# Side-chain replacements in a minibinder against a GAF domain-containing protein

The target was a GAF domain-containing protein.

Target sequence: MMEHGQHGDFDRLHDMIAGSEDLKGVLDGVAGFAARALSRSTGERIECAVTLRRRRRSATIAGSSDDAVLLDRIEQALGEGPCVEALKVGHSVVLSDASADPCWPRYSESLLQAGCRSAMGVPLTLGDQAGAVLNFLAPVTGAFTRDAIADAEAFADMASRILRLAIRIAGADQLAEVYRRGKTPR

Starting binder sequence: MKEELKDLLRRLRRARERASGDNADKLERIARMVESFLNSDEGQDEEEFFIFLFFLRIFIEDFEREQ

A model of the two together, with the target as the first chain:
């Protein structure tokens, strides 16, 4: 019989999701915290968005700001960029300089128009059925140094562990609703 | 709030001391993030903060139980 720790932590997470908060609120919190943590460690104003993938389809479902969500949705609609690539390859991908990027010219132009000069996709492993990626956006070139990448990957490891639990608790209906809302930019 | 985060930081540093390789590096980086929040004078979204505390607590417990 589960008596302490395990049961208590599960109950706390369940109450957070089912009570006054939903899965989207948890995902927005992840994006917001990630953005602030990397902003502090890099000294730059970093924004973050979250893309959820299920069954080879992706949607932007959360972010630290409306601008971060919009830029991530543009990336997903174009089908090119560091987060799209990170989902495919399963490791972090960096766009170091949007003004000189040979790989993703349409996404890079969108970044520049929004005042961003670099971006990074960091994948989260949520199990066999789902994945996610954190999209970090910065106003300067070269913001995502080796240390910044390692910081983001450590955060992603922590977030992956908890998001797996949150997704199990939320159930199919709540997850489907978050995914549907993320798909509707146009 | 800050007192709970300070306790988690102490536990995180203990877990790091027992860890090696990539796990020790990850734990150290999370510890630095926690220190940054503790030393920040900026206002924080209470909901984001509570979510982070739950993430951090479960993360730390995973390493503590494996030791």
């Amino acid at each position: 019989m589960m008596e302490h720790g395990q049961h208590g932590d599960f109950d706390r997470l369940h109450d957070m999701i089912a009570g006054s908060e939903d899965l989207k609120g948890v995902l927005d919190g992840v994006a917001g915290f990630a953005a602030r943590a990397l902003s502090r460690s890099t000294g730059e104003r970093i924004e973050c968005a979250v893309t959820l993938r299920r069954r080879r389809r992706s949607a932007t479902i959360a972010g630290s700001s409306d601008d971060a969500v919009l830029l991530d949705r543009i990336e997903q609609a174009l089908g090119e960029g560091p987060c799209v690539e990170a989902l495919k390859v399963g490791h972090s991908v960096v766009l170091s300089d949007a003004s000189a990027d040979p790989c993703w010219p349409r996404y890079s132009e969108s970044l520049l128009q929004a005042g961003c000069r670099s971006a990074m996709g960091v994948p989260l492993t949520l199990g066999d059925q789902a994945g996610a990626v954190l999209n970090f956006l910065a106003p300067v070139t070269g913001a995502f140094t080796r240390d910044a990448i390692a910081d983001a990957e450590a955060f992603a490891d922590m977030a992956s562990r908890i998001l797996r639990l949150a997704i199990r608790i939320a159930g199919a209906d709540q997850l489907a609703e978050v995914y549907r809302r993320g798909k509707t930019p146009r | 709030m800050k007192e709970e985060l300070k306790d988690l930081l102490r536990r995180l540093r203990r877990a790091r001391e027992r860890a090696s390789g990539d796990n020790a590096d990850k734990l150290e980086r999370i510890a630095r993030m926690v220190e940054s929040f503790l030393n920040s004078d900026e206002g924080q979204d209470e909901e984001e903060f509570f979510i982070f505390l739950f993430f951090l607590r479960i993360f730390i417990e995973d390493f503590e139980r494996e030791q």

All structures, and the binding effects judged from them, were computed rather than measured.

## 1. R29K, E47D and E61I

Binder Arg29 formed salt bridges with target Asp147 and Asp151 and hydrogen-bonded to the Asp147 backbone. Binder Glu47 and Glu61 lay near like charges, target Glu21 and Asp9 respectively. Predicted binding with R29K, E47D and E61I worsened sharply, and the variant could not be placed reliably. Lysine may have failed to reproduce arginine's multiple contacts, although no replacement was tested alone.

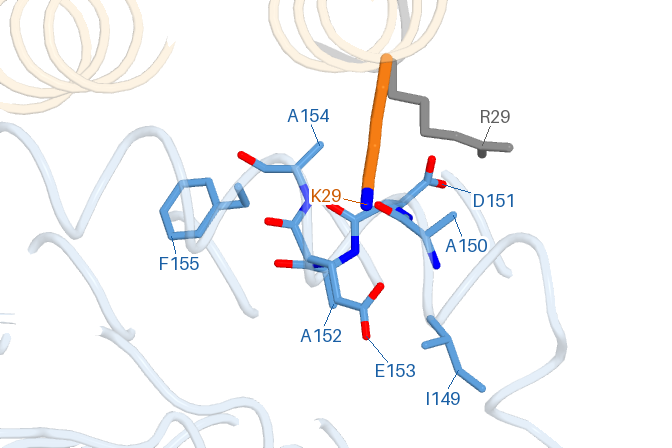
R29K overlaid on the earlier pose, with the old side chain gray, the new one orange, and target residues including Ala150, Asp151 and Ala154 blue. Only one of the repeated predictions is pictured each time, with dashes for its possible hydrogen bonds; the description keeps to bonds found in a majority of the models.

## 2. I51F and E61T

In binder helix 3, Ile51 rested against target Met16, and Glu61 sat near target Asp9. With I51F and E61T made, the binder was predicted to bind about as well as the starting design, which was retained. Binder Phe51 still met Met16, and Thr61 touched target Gln6. Binder Glu66 gained a salt bridge to target Arg161 while Ile58 lost target Ile162, changes that may have offset each other.

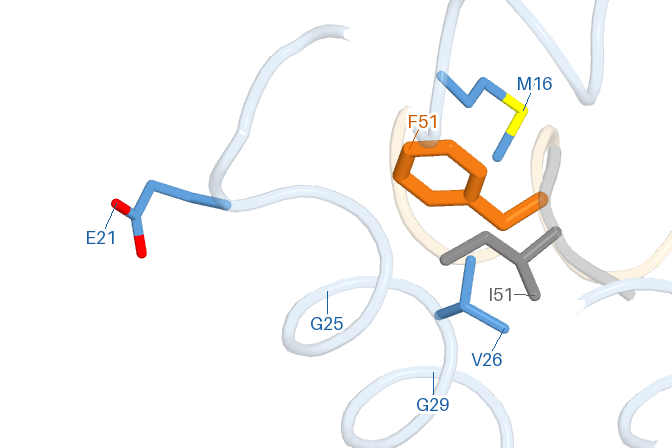
I51F with target Met16, Val26 and Gly29.

## 3. F50K and I51F

Binder Phe50 had no consistent partner on the target, while its neighbor Ile51 touched target Met16. When F50K and I51F were introduced, the modelled complex was essentially no tighter or weaker, and neither was kept. Binder Lys50 also lacked a partner and Phe51 stayed against Met16, so the interface apparently gained little.

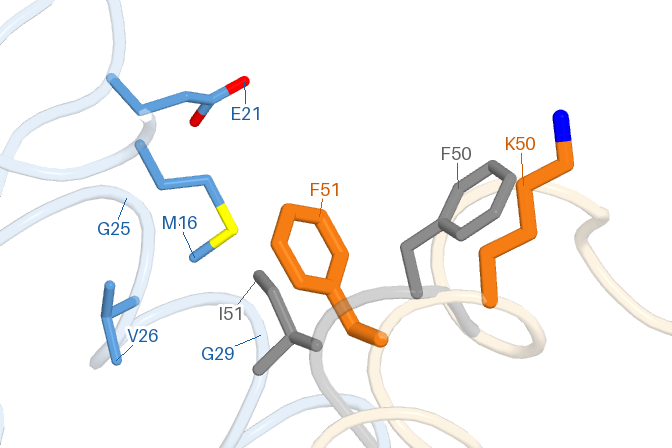
I51F and F50K with target Met16, Glu21 and Val26.

## 4. I30R and E47R

Ile30, in binder helix 2, lay against target Ala154 and Met158, and binder Glu47 adjoined target Glu21. For the variant carrying I30R and E47R, predicted affinity fell far below that of the starting design. No dependable binding geometry emerged. Forcing a charge into the nonpolar site at position 30 plausibly outweighed any attraction gained at position 47.

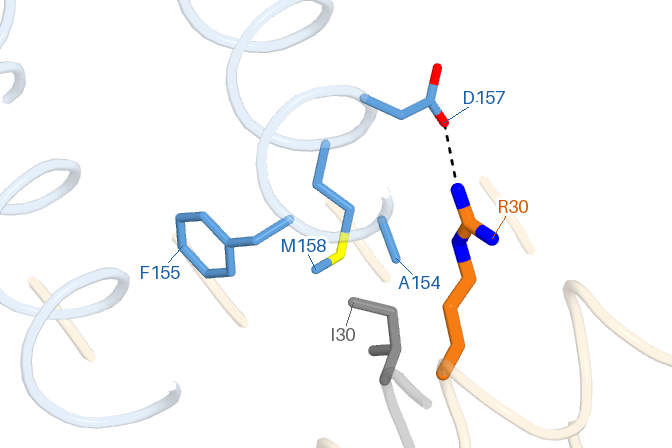
I30R with target Ala154, Phe155 and Met158.

## 5. R29M and F37K

Binder Arg29 paired with target Asp147 and Asp151, while Phe37, farther along helix 2, contacted target Phe33, Ala37 and Arg40. Computed binding with R29M and F37K worsened greatly, leaving the new contacts uncertain. Either replacement could have been responsible: methionine cannot form salt bridges, and lysine would bring a positive charge near target Arg40.

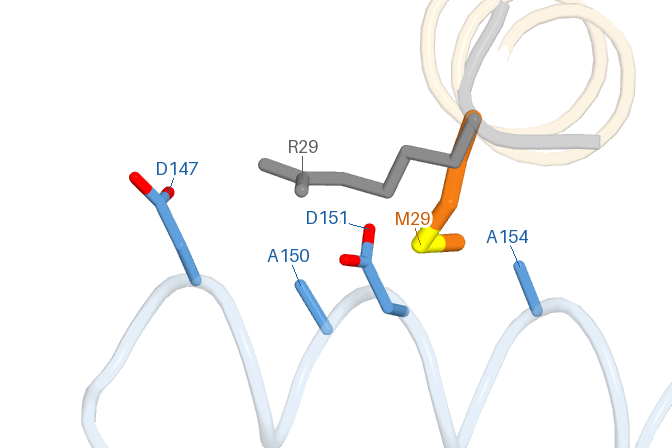
R29M overlaid on the earlier pose, with target Asp147 and Asp151.

## 6. E48Q and L56Y

In binder helix 3, Glu48 formed a salt bridge with target Arg36, and Leu56 only grazed target Met158. With E48Q and L56Y made, the binder was expected to bind less well than the starting design.

Binder Gln48 contacted target Gly29 instead, Tyr56 settled against Met158, and Ile58 reached target Leu165. Binder Arg29, Phe55 and Phe63 lost packing against target Asp151, Val30 and Arg161, respectively. The missing charge pair, or a shift around the bulkier tyrosine, may have cost more than the new contacts supplied.

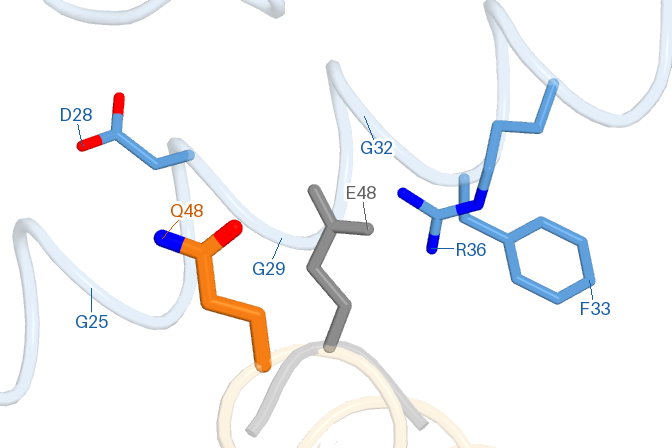
E48Q with target Gly29, Phe33 and Arg36.

## 7. R57G, E61M and D62E

Binder Arg57 and Glu61 faced like charges, target Arg12 and Asp9, while binder Asp62 paired with target Arg161. When R57G, E61M and D62E were introduced, the predicted complex was much weaker and its arrangement poorly defined. Glycine may have destabilized helix 3, but its effect could not be separated from the other two.

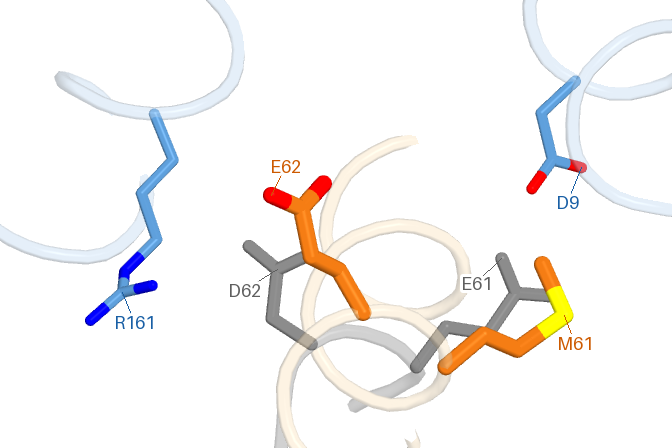
D62E and E61M overlaid on the earlier pose, with target Asp9 and Arg161.

## 8. I30A, F37V and E48D

Binder Ile30 touched target Ala154 and Met158, binder Phe37 touched target Phe33, Ala37 and Arg40, and binder Glu48 paired with target Arg36. For the variant with I30A, F37V and E48D, computed affinity decreased steeply relative to the starting design. Its placement was unreliable, but shortening all three side chains probably removed nonpolar packing and may have put the salt bridge out of reach.

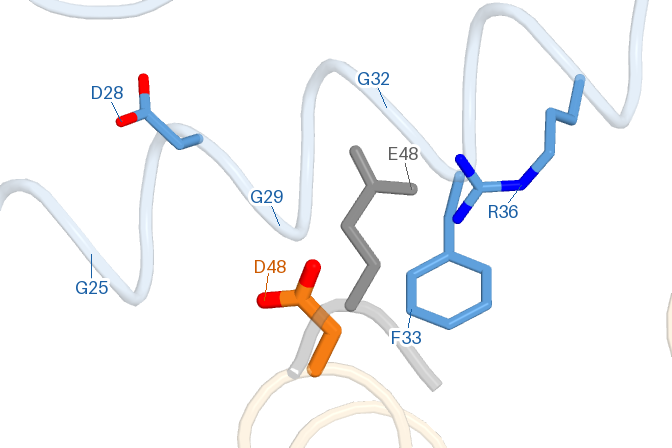
E48D with target Gly29, Phe33 and Arg36.

## 9. K26V and F63Y

Lys26, in binder helix 2, lay across target Ala154 and formed a salt bridge with target Asp157. Binder Phe63 leaned on target Arg161. Predicted binding with K26V and F63Y worsened. Both new side chains kept the same neighbors, but the salt bridge was gone and binder Arg29 lost its packing against target Asp151. Removal of the charge was the likeliest explanation.

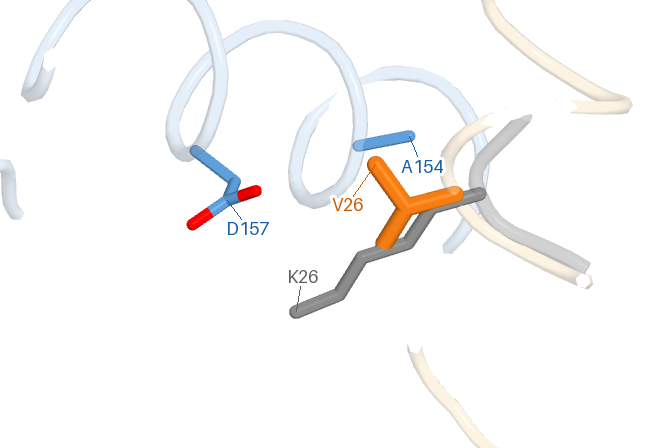
K26V with target Ala154 and Asp157.

## 10. K26N and F59M

Binder Lys26 paired with target Asp157, and Phe59 in helix 3 covered target Met158 and Arg161. With K26N and F59M made, the binder was predicted to bind far worse than the starting sequence, still the best design so far. The model gave no trustworthy contacts. Losing the lysine's charge, the aromatic ring or both could have accounted for the decline.

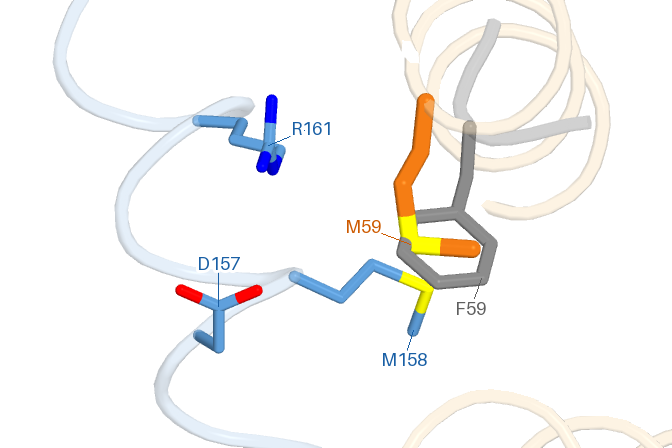
F59M with target Asp157, Met158 and Arg161.

## 11. F55L and I58V

In the middle of binder helix 3, Phe55 contacted target Val26, Val30 and Ile162, and Ile58 contacted target Asp9 and Ile162. When F55L and I58V were introduced, the modelled complex was tighter, and this became the best design so far.

Binder Leu55 nestled against target Met158, Ala159 and Ile162, while Val58 only brushed target Arg161 and binder Phe63 lost contact with that arginine. The smaller, still nonpolar pair may have let helix 3 seat better against the target helix carrying Met158.

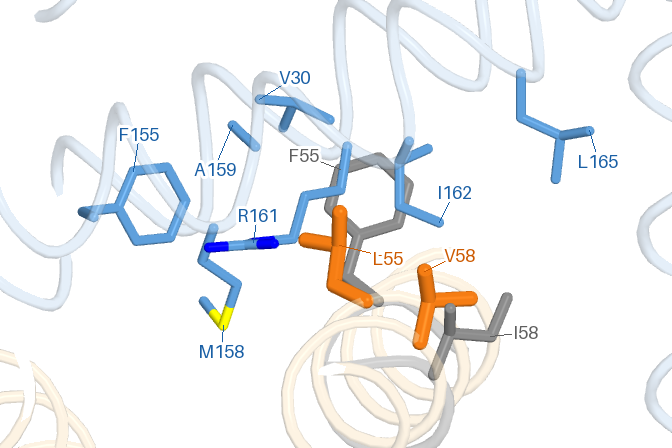
F55L and I58V with target Met158, Ala159, Arg161 and Ile162.

## 12. M33W, F59Y and E61R

Binder Met33 sat among target Ala37, Asp151 and Phe155, and binder Phe59 touched target Met158 and Arg161. Binder Glu61 now had no consistent partner. For the variant with M33W, F59Y and E61R, predicted affinity decreased greatly relative to the best design so far, and all three were dropped.

Binder Trp33 added target Leu38 to its contacts, Tyr59 hydrogen-bonded to target Asp157, and Arg61 skimmed target Gln6 and Phe10. Binder Arg29 lost packing against Asp151. These contacts did not explain so large a decline, although crowding by tryptophan was one possibility.

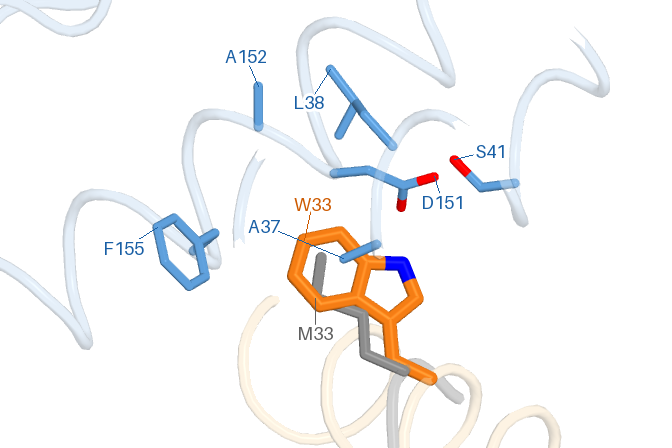
M33W with target Ala37, Leu38, Asp151 and Phe155.

## 13. V34T, D62T and R65A

Binder Asp62 lay against target Arg161 in a salt bridge, whereas binder Val34 and Arg65 made no lasting target contact. Predicted binding with V34T, D62T and R65A improved, and all three were carried forward.

Binder Thr62 hydrogen-bonded to Arg161, while Thr34 and Ala65 stayed off the interface. Binder Glu48, Ile51 and Leu55 gained packing against target Arg36, Gly29 and Phe155, respectively. A neutral hydrogen bond thus appeared sufficient at position 62, and the gain may have reflected a resettling of helix 3 that could not be assigned to one replacement.

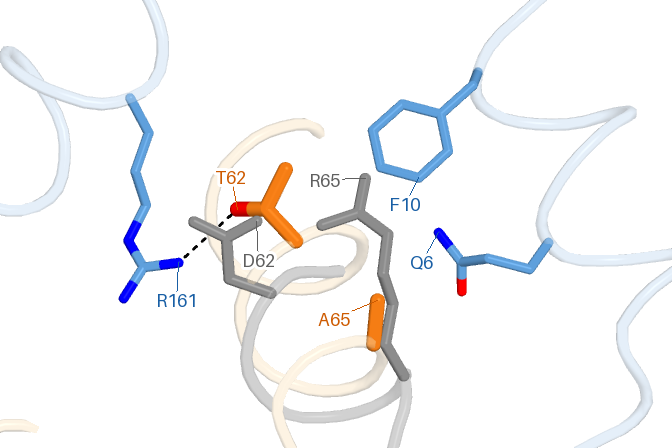
D62T and R65A, with the old binder overlaid on the new pose, shown with target Gln6, Phe10 and Arg161.

## 14. F50I and V58A

In the best design so far, Phe50 touched target Met16, and Val58 fitted against target Arg161, Ile162 and Leu165. With F50I and V58A made, the binder was expected to bind worse, and neither was kept. Binder Ile50 held no regular contact, and Ala58 retained only Ile162. Both side chains were probably too small to maintain the earlier packing.

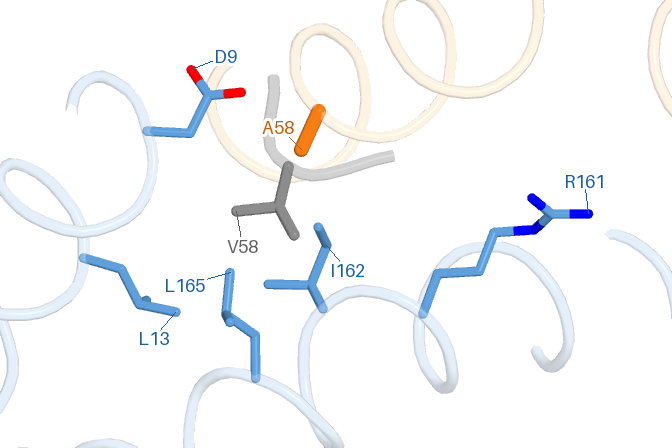
V58A with target Arg161, Ile162 and Leu165.

## 15. E42D and I51F

Glu42, in the binder loop between helices 2 and 3, made only marginal contact with target Arg36, and binder Ile51 rested on target Gly29. When E42D and I51F were introduced, the predicted complex was tighter, and both were kept.

Binder Asp42 formed salt bridges with target Arg36 and Arg40, and Phe51 spread over target Val26, Gly29 and Val30. Binder Met33 reached target Phe33, and binder Ser36 hydrogen-bonded to Arg40, while binder Glu48 and Val58 lost packing against target Arg36 and Leu165.

Designs 2 and 3 had included I51F without a net gain. Here its ring may have used the surface vacated by F55L, although the new salt bridges could equally have supplied the improvement.

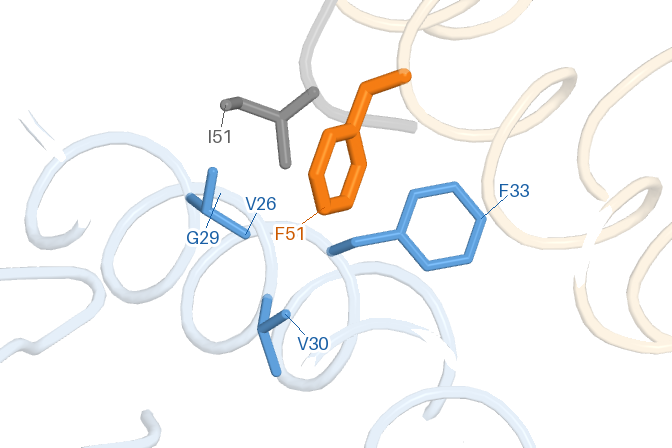
I51F with target Val26, Gly29, Val30 and Phe33.

## What the predictions favored

Design 15 was the best overall and was predicted to bind far better than the start. It carried V34T, E42D, I51F, F55L, I58V, D62T and R65A.

Final binder sequence: MKEELKDLLRRLRRARERASGDNADKLERIARMTESFLNSDDGQDEEEFFFFLFLLRVFIETFEAEQ

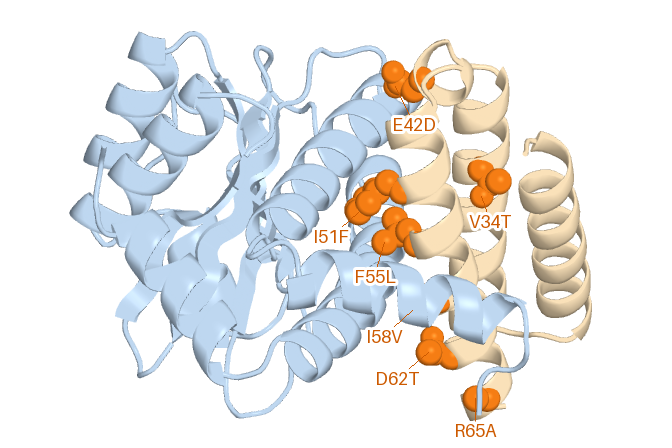
The final complex, with the target pale blue, the binder pale orange, and side chains that differ from the start as orange spheres.

The predictions favored a nonpolar face across binder helices 2 and 3. Binder Ile30, Met33, Phe37, Phe52, Leu55, Val58 and Phe59 together covered target Phe33, Phe155, Met158 and Ile162. Fit appeared to matter more than bulk: the best combination had leucine at 55, valine at 58, and an aromatic ring at 51 over target Val26 and Val30.

Around that face, the favored design had complementary charges. Positive binder Lys26 and Arg29 met target Asp157, Asp147 and Asp151, while negative binder Asp42 met target Arg36 and Arg40. Target Arg161 took a hydrogen bond from binder Thr62 and a salt bridge from binder Glu66.

The predictions disfavored designs that neutralized binder positions 26 or 48, replaced Arg29, put charged or smaller residues at 30 or 37, replaced Phe59, or introduced tryptophan at 33, glycine at 57 or alanine at 58. Because every design combined replacements, these preferences for individual positions remained inferences.